Mutating a minibinder against peptidyl-prolyl cis-trans isomerase C

Target, peptidyl-prolyl cis-trans isomerase C: MANKVKASHILVDKHSQAEKIHDQVTKHNFSNLAKNFSTCPSRKKGGNLGEFGRGQMVKEFDKVVFAMEVGEISKPVKTKFGYHIIMRTK

Starting binder: MSRREREDLRLAKETLRENRRLYEEVKREGLLSEEEERDYEEMLREMERLIRAKRGRRALAIDFDFMVLYNRALLRRASR

Here is the predicted structure of the unmutated complex.
């Protein structure tokens, strides 16, 4: 409900790039893909966003991440910032 | 430069100005760790660099991570 989650993400500008990343991403290579391709400074930490609660992210991101199972990796998620690949880690 | 690109650049400049104000607020209140302050300052520098290079869309992407740190600071304030 109003629980907190922990997640990592990879943000890219283009849908086609997000699709290519999604096609190859795993739990084991997520951090490296973030470091190599993400446009966000969190790429330096493998995409790690730390812990956050509901309503703290933009609506599209929030809706997806709070519906994910722990360990799940999302399909590309469109926000005003670009396309996110999200991995829920807790 | 396209209309979209000009709009992104204008928004990025406004966003940078606001992010600086918000940083000063949360820093003054002691709501960030030293690592988070360094991360925040690096984000402001990266936004400025991208704006100077006319890369407004890329600069706006930085704001996602900025929001993460700022919202964390707000949670700490609420917990006091």
């Amino acid at each position: 409900m109003a629980n907190k989650v922990k997640a990592s993400h990879i943000l890219v500008d283009k849908h086609s790039q997000a699709e290519k990343i999604h096609d190859q991403v795993t739990k084991h290579n997520f951090s490296n893909l973030a470091k190599n391709f993400s446009t966000c400074p969190s790429r330096k930490k493998g995409g790690n966003l730390g812990e956050f609660g509901r309503g703290q992210m933009v609506k599209e991101f929030d809706k997806v991440v709070f519906a994910m199972e722990v360990g799940e990796i999302s399909k590309p998620v469109k926000t005003k910032f670009g396309y996110h690949i999200i991995m829920r880690t807790k | 430069m396209s209309r979209r690109e000009r709009e992104d650049l204008r928004l990025a400049k406004e966003t940078l100005r606001e992010n600086r104000r918000l940083y000063e607020e949360v820093k003054r209140e002691g709501l960030l760790s030293e690592e988070e302050e360094r991360d925040y300052e690096e984000m402001l520098r990266e936004m400025e660099r991208l704006i100077r290079a006319k890369r407004g869309r890329r600069a706006l992407a930085i704001d996602f991570d900025f929001m993460v740190l700022y919202n964390r600071a707000l949670l700490r304030r609420a917990s006091r």

All structures and effects on binding described here were computed from a model's assessment of the interface, and none was measured.

Round 1. The binder received proline in place of Glu42 and tyrosine in place of Phe64. Glu42, in helix 2, had formed a salt bridge with the target's Lys44. Phe64, in helix 3, had sat in a pocket lined by the target's His9, Cys40, Leu49, Met57, Phe61, Phe81 and His84. The pair was predicted to be very harmful, and the starting design remained the running best. The variant could not be placed reliably on the target. Proline may have distorted the helix while removing a charge, or the tyrosine hydroxyl may have fitted poorly in a largely nonpolar pocket.

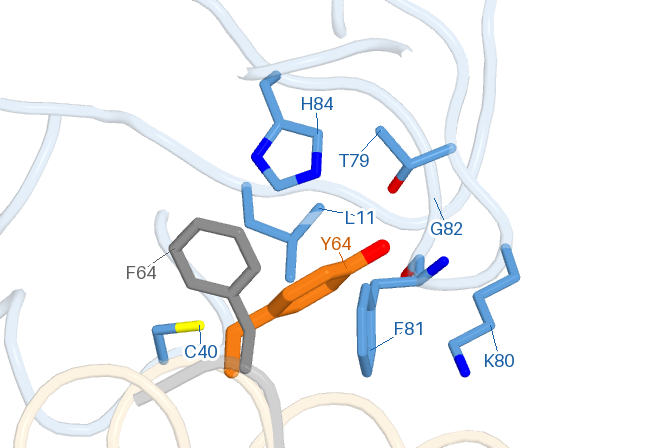
Tyrosine in place of binder Phe64, overlaid on the earlier pose near target Cys40, Phe81 and His84, with the old side chain gray, the new one orange and target residues blue. In every panel, a dashed line is a polar contact in that particular model; the description keeps to bonds found in a majority of the models.

Round 2. Helix 3 took phenylalanine in place of Leu60, asparagine in place of Phe64 and glutamine in place of Asp65. Leu60 had only grazed the target's Phe81, while Phe64 had filled the pocket. Asp65 had lain against the target's Cys40, Pro41 and Ser42, hydrogen bonding to the serine's side chain and backbone. These mutations were predicted to do severe harm and were dropped. No dependable binding geometry emerged. A small polar amide is a poor substitute for a buried aromatic ring, which makes Asn64 a plausible cause, though it was not tested alone.

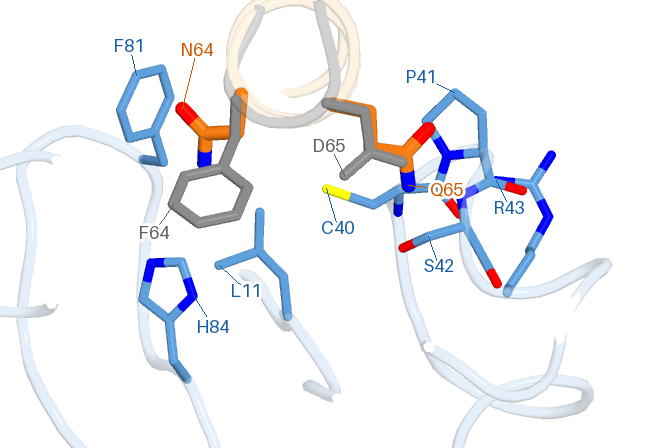
Asparagine in place of binder Phe64 and glutamine in place of Asp65, overlaid on the earlier pose near target Cys40, Pro41, Ser42 and Phe81.

Round 3. The mutations were aspartate in place of Met43, valine in place of Ile62 and alanine in place of Leu75. Met43 in helix 2 and Ile62 in helix 3 had both rested on the target's Pro41, and Leu75 on its Gln56. The combination was predicted to be very helpful and became the running best. Asp43 and Val62 still met Pro41, while Ala75 hardly reached Gln56. Binder Glu46 gained a salt bridge to target Lys44, although Asp65 lost its hydrogen bonds to Ser42 and Phe64 its contact with Cys40. Smaller side chains may have settled better around the proline, and the added acid may have suited the target's basic Arg43, Lys44 and Lys45. No single mutation could be credited.

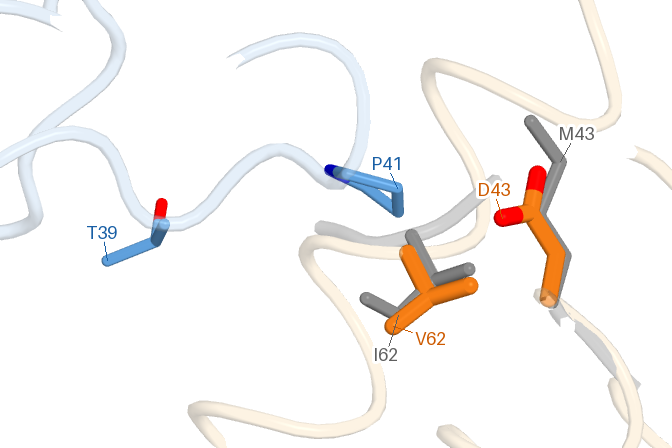
Valine in place of binder Ile62 and aspartate in place of Met43, beside target Thr39 and Pro41.

Round 4. Glutamine went in place of Asp43 and tyrosine in place of Asp65, both of which had touched the target's Pro41. The prediction was of great harm, so the round 3 design stayed. Gln43 kept the proline contact, and Tyr65 spread across target Cys40, Pro41, Ser42 and Leu49. However, binder Glu46 lost its bridge to Lys44, and binder Ala61 came away from target Thr39. The extra packing probably could not make up for removing acids beside a positively charged surface.

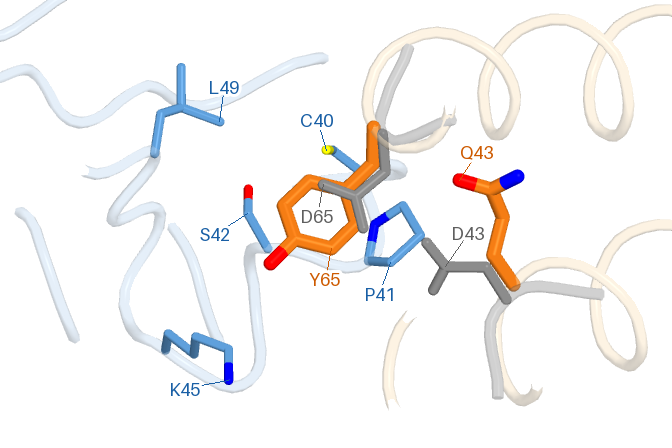
Tyrosine in place of binder Asp65 and glutamine in place of Asp43, with target Cys40, Pro41, Ser42, Lys45 and Leu49.

Round 5. This round put lysine in place of Glu42, the salt bridge partner of target Lys44, and alanine in place of Val68, which had leaned on target Met57 from helix 3. Predicted to be highly harmful, the pair was discarded. Lys42 found no stable partner, and Ala68 only brushed the target's Leu49 and Met57. Binder Asp65 gained hydrogen bonds to target His9 and Ser42, but helix 2 lost its Glu35 bridge to Lys45, its Glu46 bridge to Lys44 and its Asp43 contact with Pro41. The reversed charge likely repelled the basic patch, and alanine may have left a gap beside Met57.

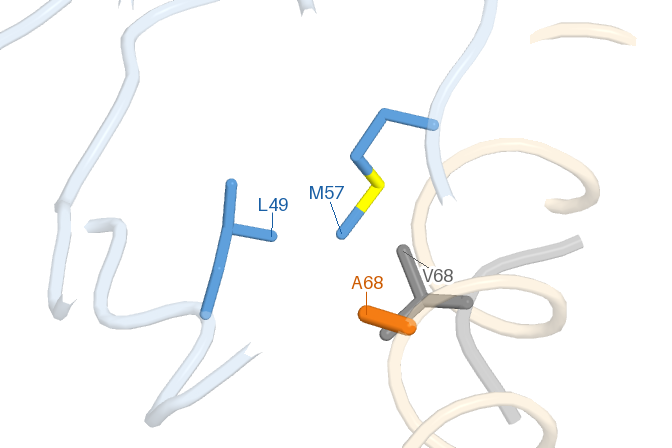
Alanine in place of binder Val68, near target Leu49 and Met57.

Round 6. The binder carried glutamate in place of Lys13, glutamate in place of Asp39 and glycine in place of Asp63. Lys13, in helix 1, had made no lasting target contact. Asp39, in helix 2, had paired with target Lys45, and Asp63, in helix 3, had rested against target Phe81. The set was predicted to be harmful and was not kept. Glu13 stayed clear of the target, while Glu39 and Gly63 scarcely reached the old partners. Binder Leu11 picked up target Lys80, but Glu35 and Glu46 lost their salt bridges. The longer acid may have upset the charge pairing, or glycine may have loosened helix 3.

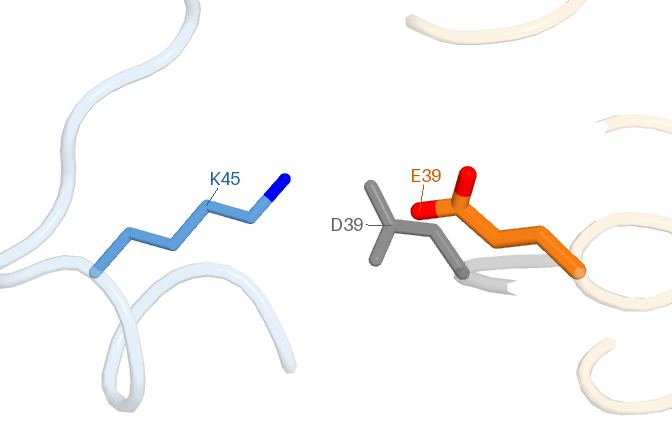
Glutamate in place of binder Asp39, beside target Lys45.

Round 7. Glutamate was tried in place of Asp43, which had touched target Pro41, along with glutamine in place of Arg72, which had hydrogen bonded from helix 3 to the backbone of target Leu49. The effect was predicted to be very harmful, leaving the running best unchanged. Glu43 still touched Pro41, and Gln72 bonded to the backbone of target Leu49 and Glu51. Binder Phe64 regained Cys40 and Asp65 its bonds to Ser42, while Glu46 lost Lys44 and Ala61 lost Thr39. These exchanges did not readily explain so large a drop. Position 43 may have needed a short side chain, or position 72 its arginine.

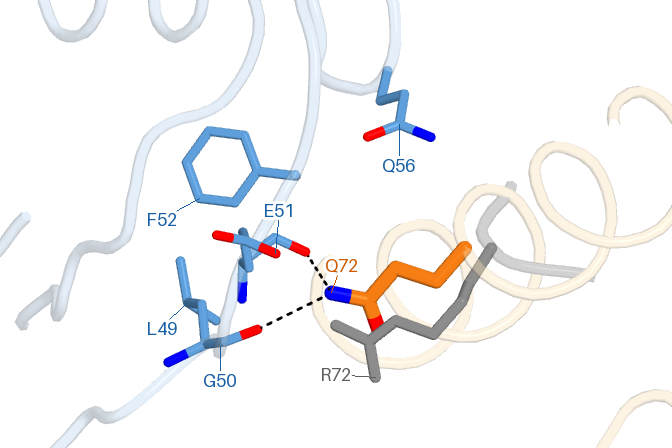
Glutamine in place of binder Arg72, near target Leu49, Gly50 and Glu51.

Round 8. Next came methionine in place of Phe64, the pocket residue, and threonine in place of Val68, which had packed against target Met57. Heavy harm was predicted, and neither was retained. The model could not settle on a complex. Methionine is hydrophobic but lacks a flat, rigid ring, and threonine puts a hydroxyl where valine has a methyl group. Either could have weakened the nonpolar center of the interface.

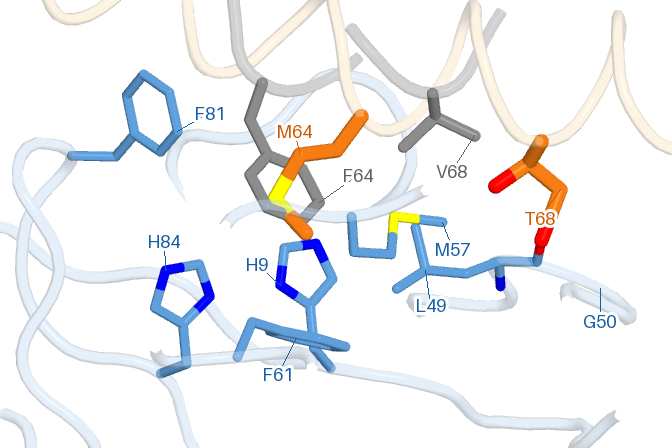
Methionine in place of binder Phe64 and threonine in place of Val68, among target His9, Leu49, Met57, Phe61, Phe81 and His84.

Round 9. The variant had glutamate in place of Leu60, which had lightly touched target Phe81, and glycine in place of Asp65, which had lain on target Pro41. It was set aside after the mutations were predicted to be strongly harmful. Glu60 remained at the edge of Phe81, and Gly65 just brushed target Cys40. The bridge to target Lys44 passed from binder Glu46 to Asp43. Glycine probably cost both packing and helix stability, and an acid at position 60 apparently could not stand in for the one at 65.

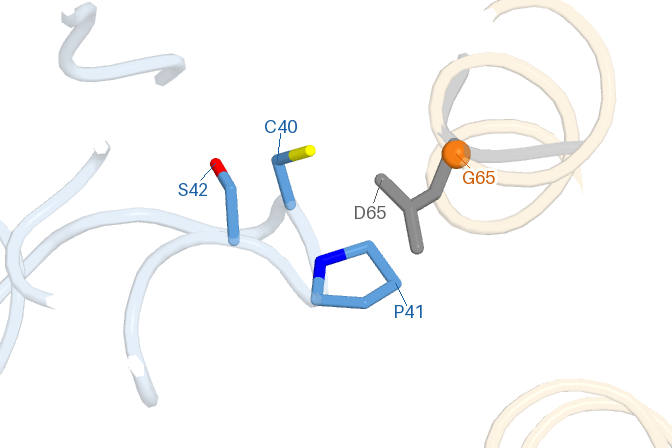
Glycine in place of binder Asp65, beside target Cys40, Pro41 and Ser42.

Round 10. Helix 3 was given alanine in place of Phe64, methionine in place of Asp65 and methionine in place of Val68. The old residues had met the target's pocket, Pro41 and Met57, respectively. Together the mutations were predicted to be severely harmful and were rejected. The binder's position on the target became uncertain. Alanine would have left the pocket mostly empty, and the neighboring methionines presumably could not compensate.

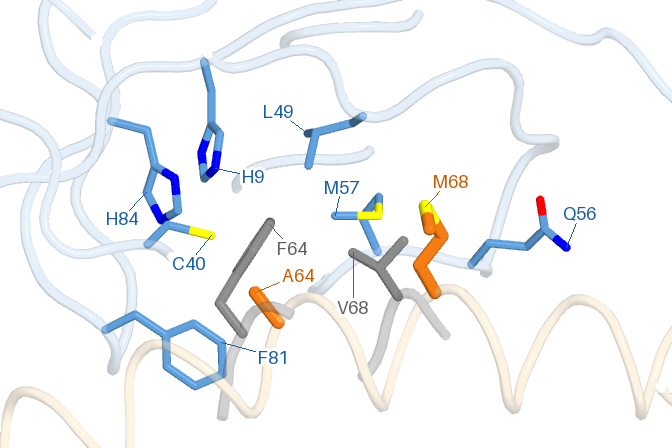
Alanine in place of binder Phe64 and methionine in place of Val68, with target His9, Leu49, Met57, Phe81 and His84.

Round 11. Leucine was put in place of Asp65, on target Pro41, and serine in place of Asn71, which had packed against target Gln56 from helix 3 and hydrogen bonded to its backbone. The running best stood, as the pair was predicted to be very harmful. Leu65 covered target Cys40, Pro41 and Ser42, while Ser71 touched Gln56 without the hydrogen bond. Binder Asp43 left Pro41, and binder Met67 left Met57. As with tyrosine, wider packing at position 65 seemed a poor trade for the acid, though serine's shorter reach may also have mattered.

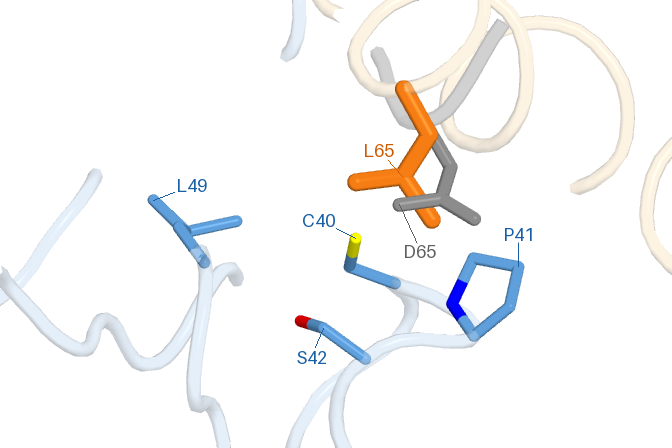
Leucine in place of binder Asp65, near target Cys40, Pro41, Ser42 and Leu49.

Round 12. Helix 2 received tryptophan in place of both Asp43 and Glu46. Asp43 had touched target Pro41, and Glu46 had formed salt bridges with target Arg43 and Lys44. The double mutation was predicted to be harmful and went no further. Both rings lay on Pro41, and Trp46 also packed against target Arg43. Binder Phe64 recovered Cys40, and Asp65 its hydrogen bonds to Ser42. Aromatic rings can pack well on proline and arginine, but here that likely repaid only part of the lost charge pairing.

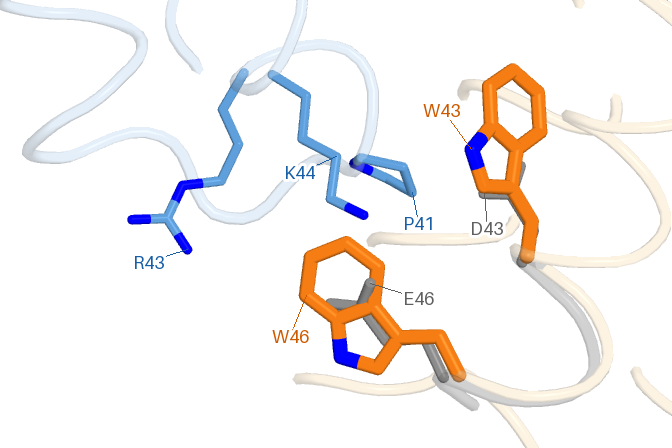
Tryptophan in place of binder Glu46 and Asp43, with target Pro41, Arg43 and Lys44.

Round 13. The mutations were tryptophan in place of Glu35, threonine in place of Arg58 and tyrosine in place of Met67. Glu35, in helix 2, had paired with target Lys45. In helix 3, Arg58 had rested on target Thr39, and Met67 on target Met57, Val58 and Phe81. The trio was predicted to be extremely harmful and was abandoned. With no trustworthy model of the complex, the cause stayed unclear. A lost salt bridge, or a stiff ring where flexible methionine had fitted, could have contributed.

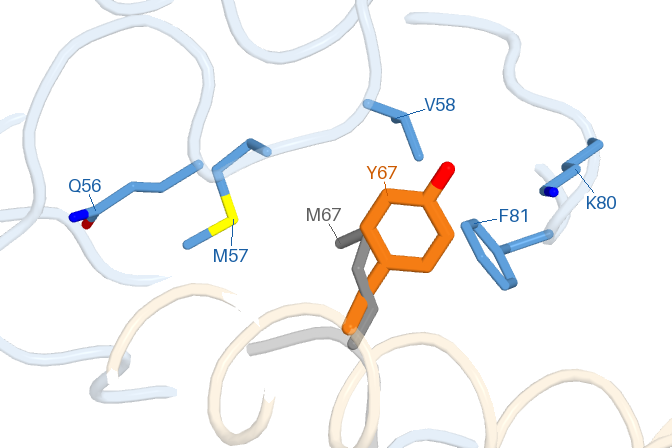
Tyrosine in place of binder Met67, near target Met57, Val58 and Phe81.

Round 14. Aspartate went in place of Glu46, which had bridged target Arg43 and Lys44, and tyrosine in place of Val68, which had sat against target Met57. The prediction marked them as very harmful, and the round 3 design was retained. No convincing pose was found. Aspartate kept the charge but may have lacked the reach, while tyrosine may have been too bulky for the space valine had occupied.

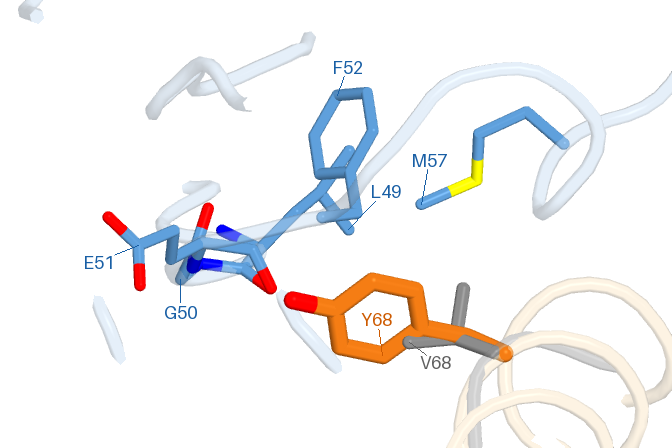
Tyrosine in place of binder Val68, overlaid on the earlier pose near target Leu49, Gly50, Phe52 and Met57.

Round 15. This variant had glutamine in place of Glu46, the partner of target Arg43 and Lys44, and lysine in place of Arg72, which had bonded to the backbone of target Leu49. The pair was predicted to be harmful and was not carried forward. Lys72 preserved the backbone bond, but Gln46 made no salt bridges and only skimmed target Pro41. Since glutamine is about the size of glutamate, the missing charge seemed the likelier cause, although lysine could not be excluded.

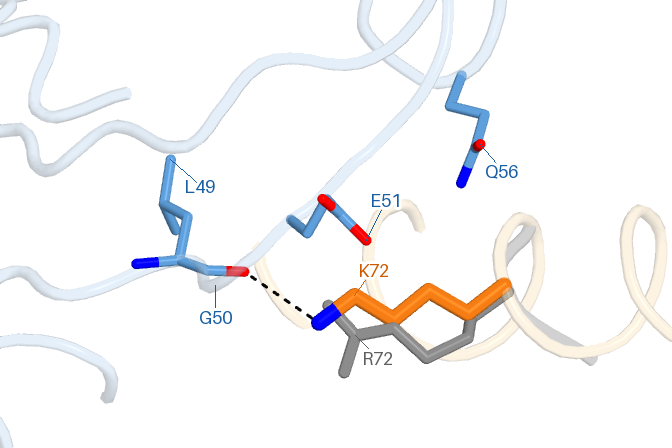
Lysine in place of binder Arg72, near target Leu49, Gly50 and Glu51.

Round 16. The binder took glycine in place of Ala53, a helix 2 residue with no consistent target contact, and glutamate in place of Asp65, which had touched target Pro41. These mutations were predicted to be helpful, and the variant became the running best. Gly53 stayed off the interface. Glu65 kept the Pro41 contact and added a hydrogen bond to the backbone of target Ser42. Unlike the other replacements at position 65, glutamate preserved the negative charge, and its length may have eased that bond. An indirect contribution from glycine remained possible.

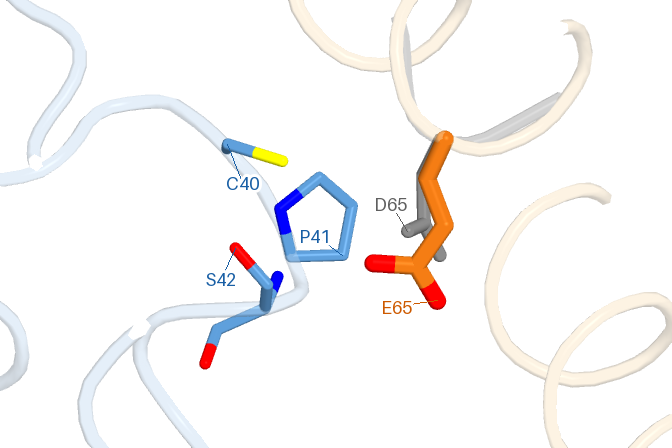
Glutamate in place of binder Asp65, beside target Cys40, Pro41 and Ser42.

Round 17. Asparagine was placed at Leu22 in helix 1, with glutamate in place of Arg49 in helix 2. Neither binder residue had been in regular contact with the target. The pair was predicted to be helpful and was adopted as the running best. The new side chains also stayed away from the target, so contacts did not explain the gain. A more negative helix 2 may have complemented the basic patch from a distance.

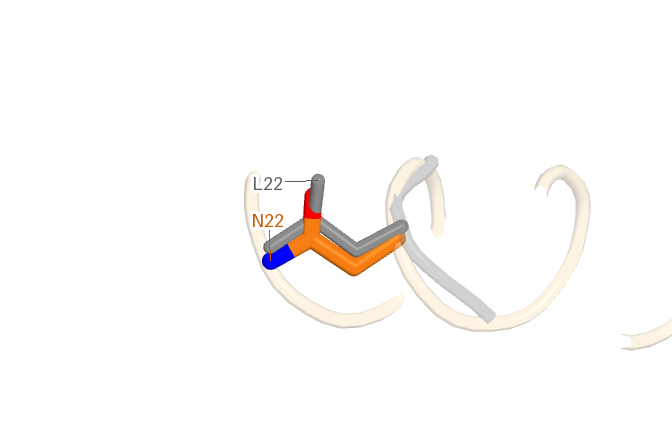
Asparagine in place of binder Leu22, with no target residue near enough to be drawn.

The round 17 design was the best overall, with a confidently modelled interface and predicted binding far better than at the start. It combined Asp43, Val62 and Ala75 from round 3, Gly53 and Glu65 from round 16, and Asn22 and Glu49 from round 17.

Final binder: MSRREREDLRLAKETLRENRRNYEEVKREGLLSEEEERDYEEDLREMEELIRGKRGRRALAVDFEFMVLYNRALARRASR

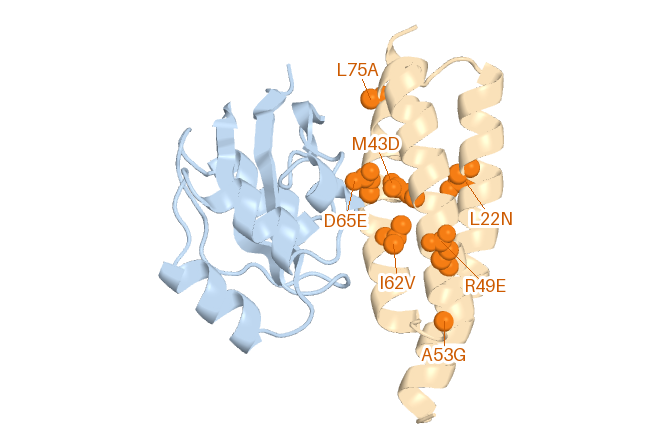
The whole final complex, with the target pale blue, the binder pale orange and side chains that differ from the start as orange spheres.

For this target, the predictions favored a compact hydrophobic anchor on binder helix 3. Phe64 occupied the pocket formed by target His9, Leu49, Met57, Phe61, Phe81 and His84, flanked by Met67 on target Met57 and Val58 and by Val68 on Met57. At the rim, they favored an acid at binder position 65, with glutamate reaching the backbone of target Ser42. Binder Asn71 and Arg72 supplied hydrogen bonds to the target backbone at Gln56, Leu49 and Glu51.

On helix 2, the predictions favored acids facing the target's basic patch: Glu35 and Asp39 toward Lys45, Glu42 toward Lys44, and Glu46 toward Arg43 and Lys44. Modest side chains, binder Asp43 and Val62, suited target Pro41.

The predictions argued against replacing binder Phe64 or Val68, removing or reversing the interface acids, and trading charge for bulk. Even swapping aspartate and glutamate at positions 39, 43 or 46 occurred only in poorer variants. Because every round combined mutations, these preferences remained inferences about individual positions.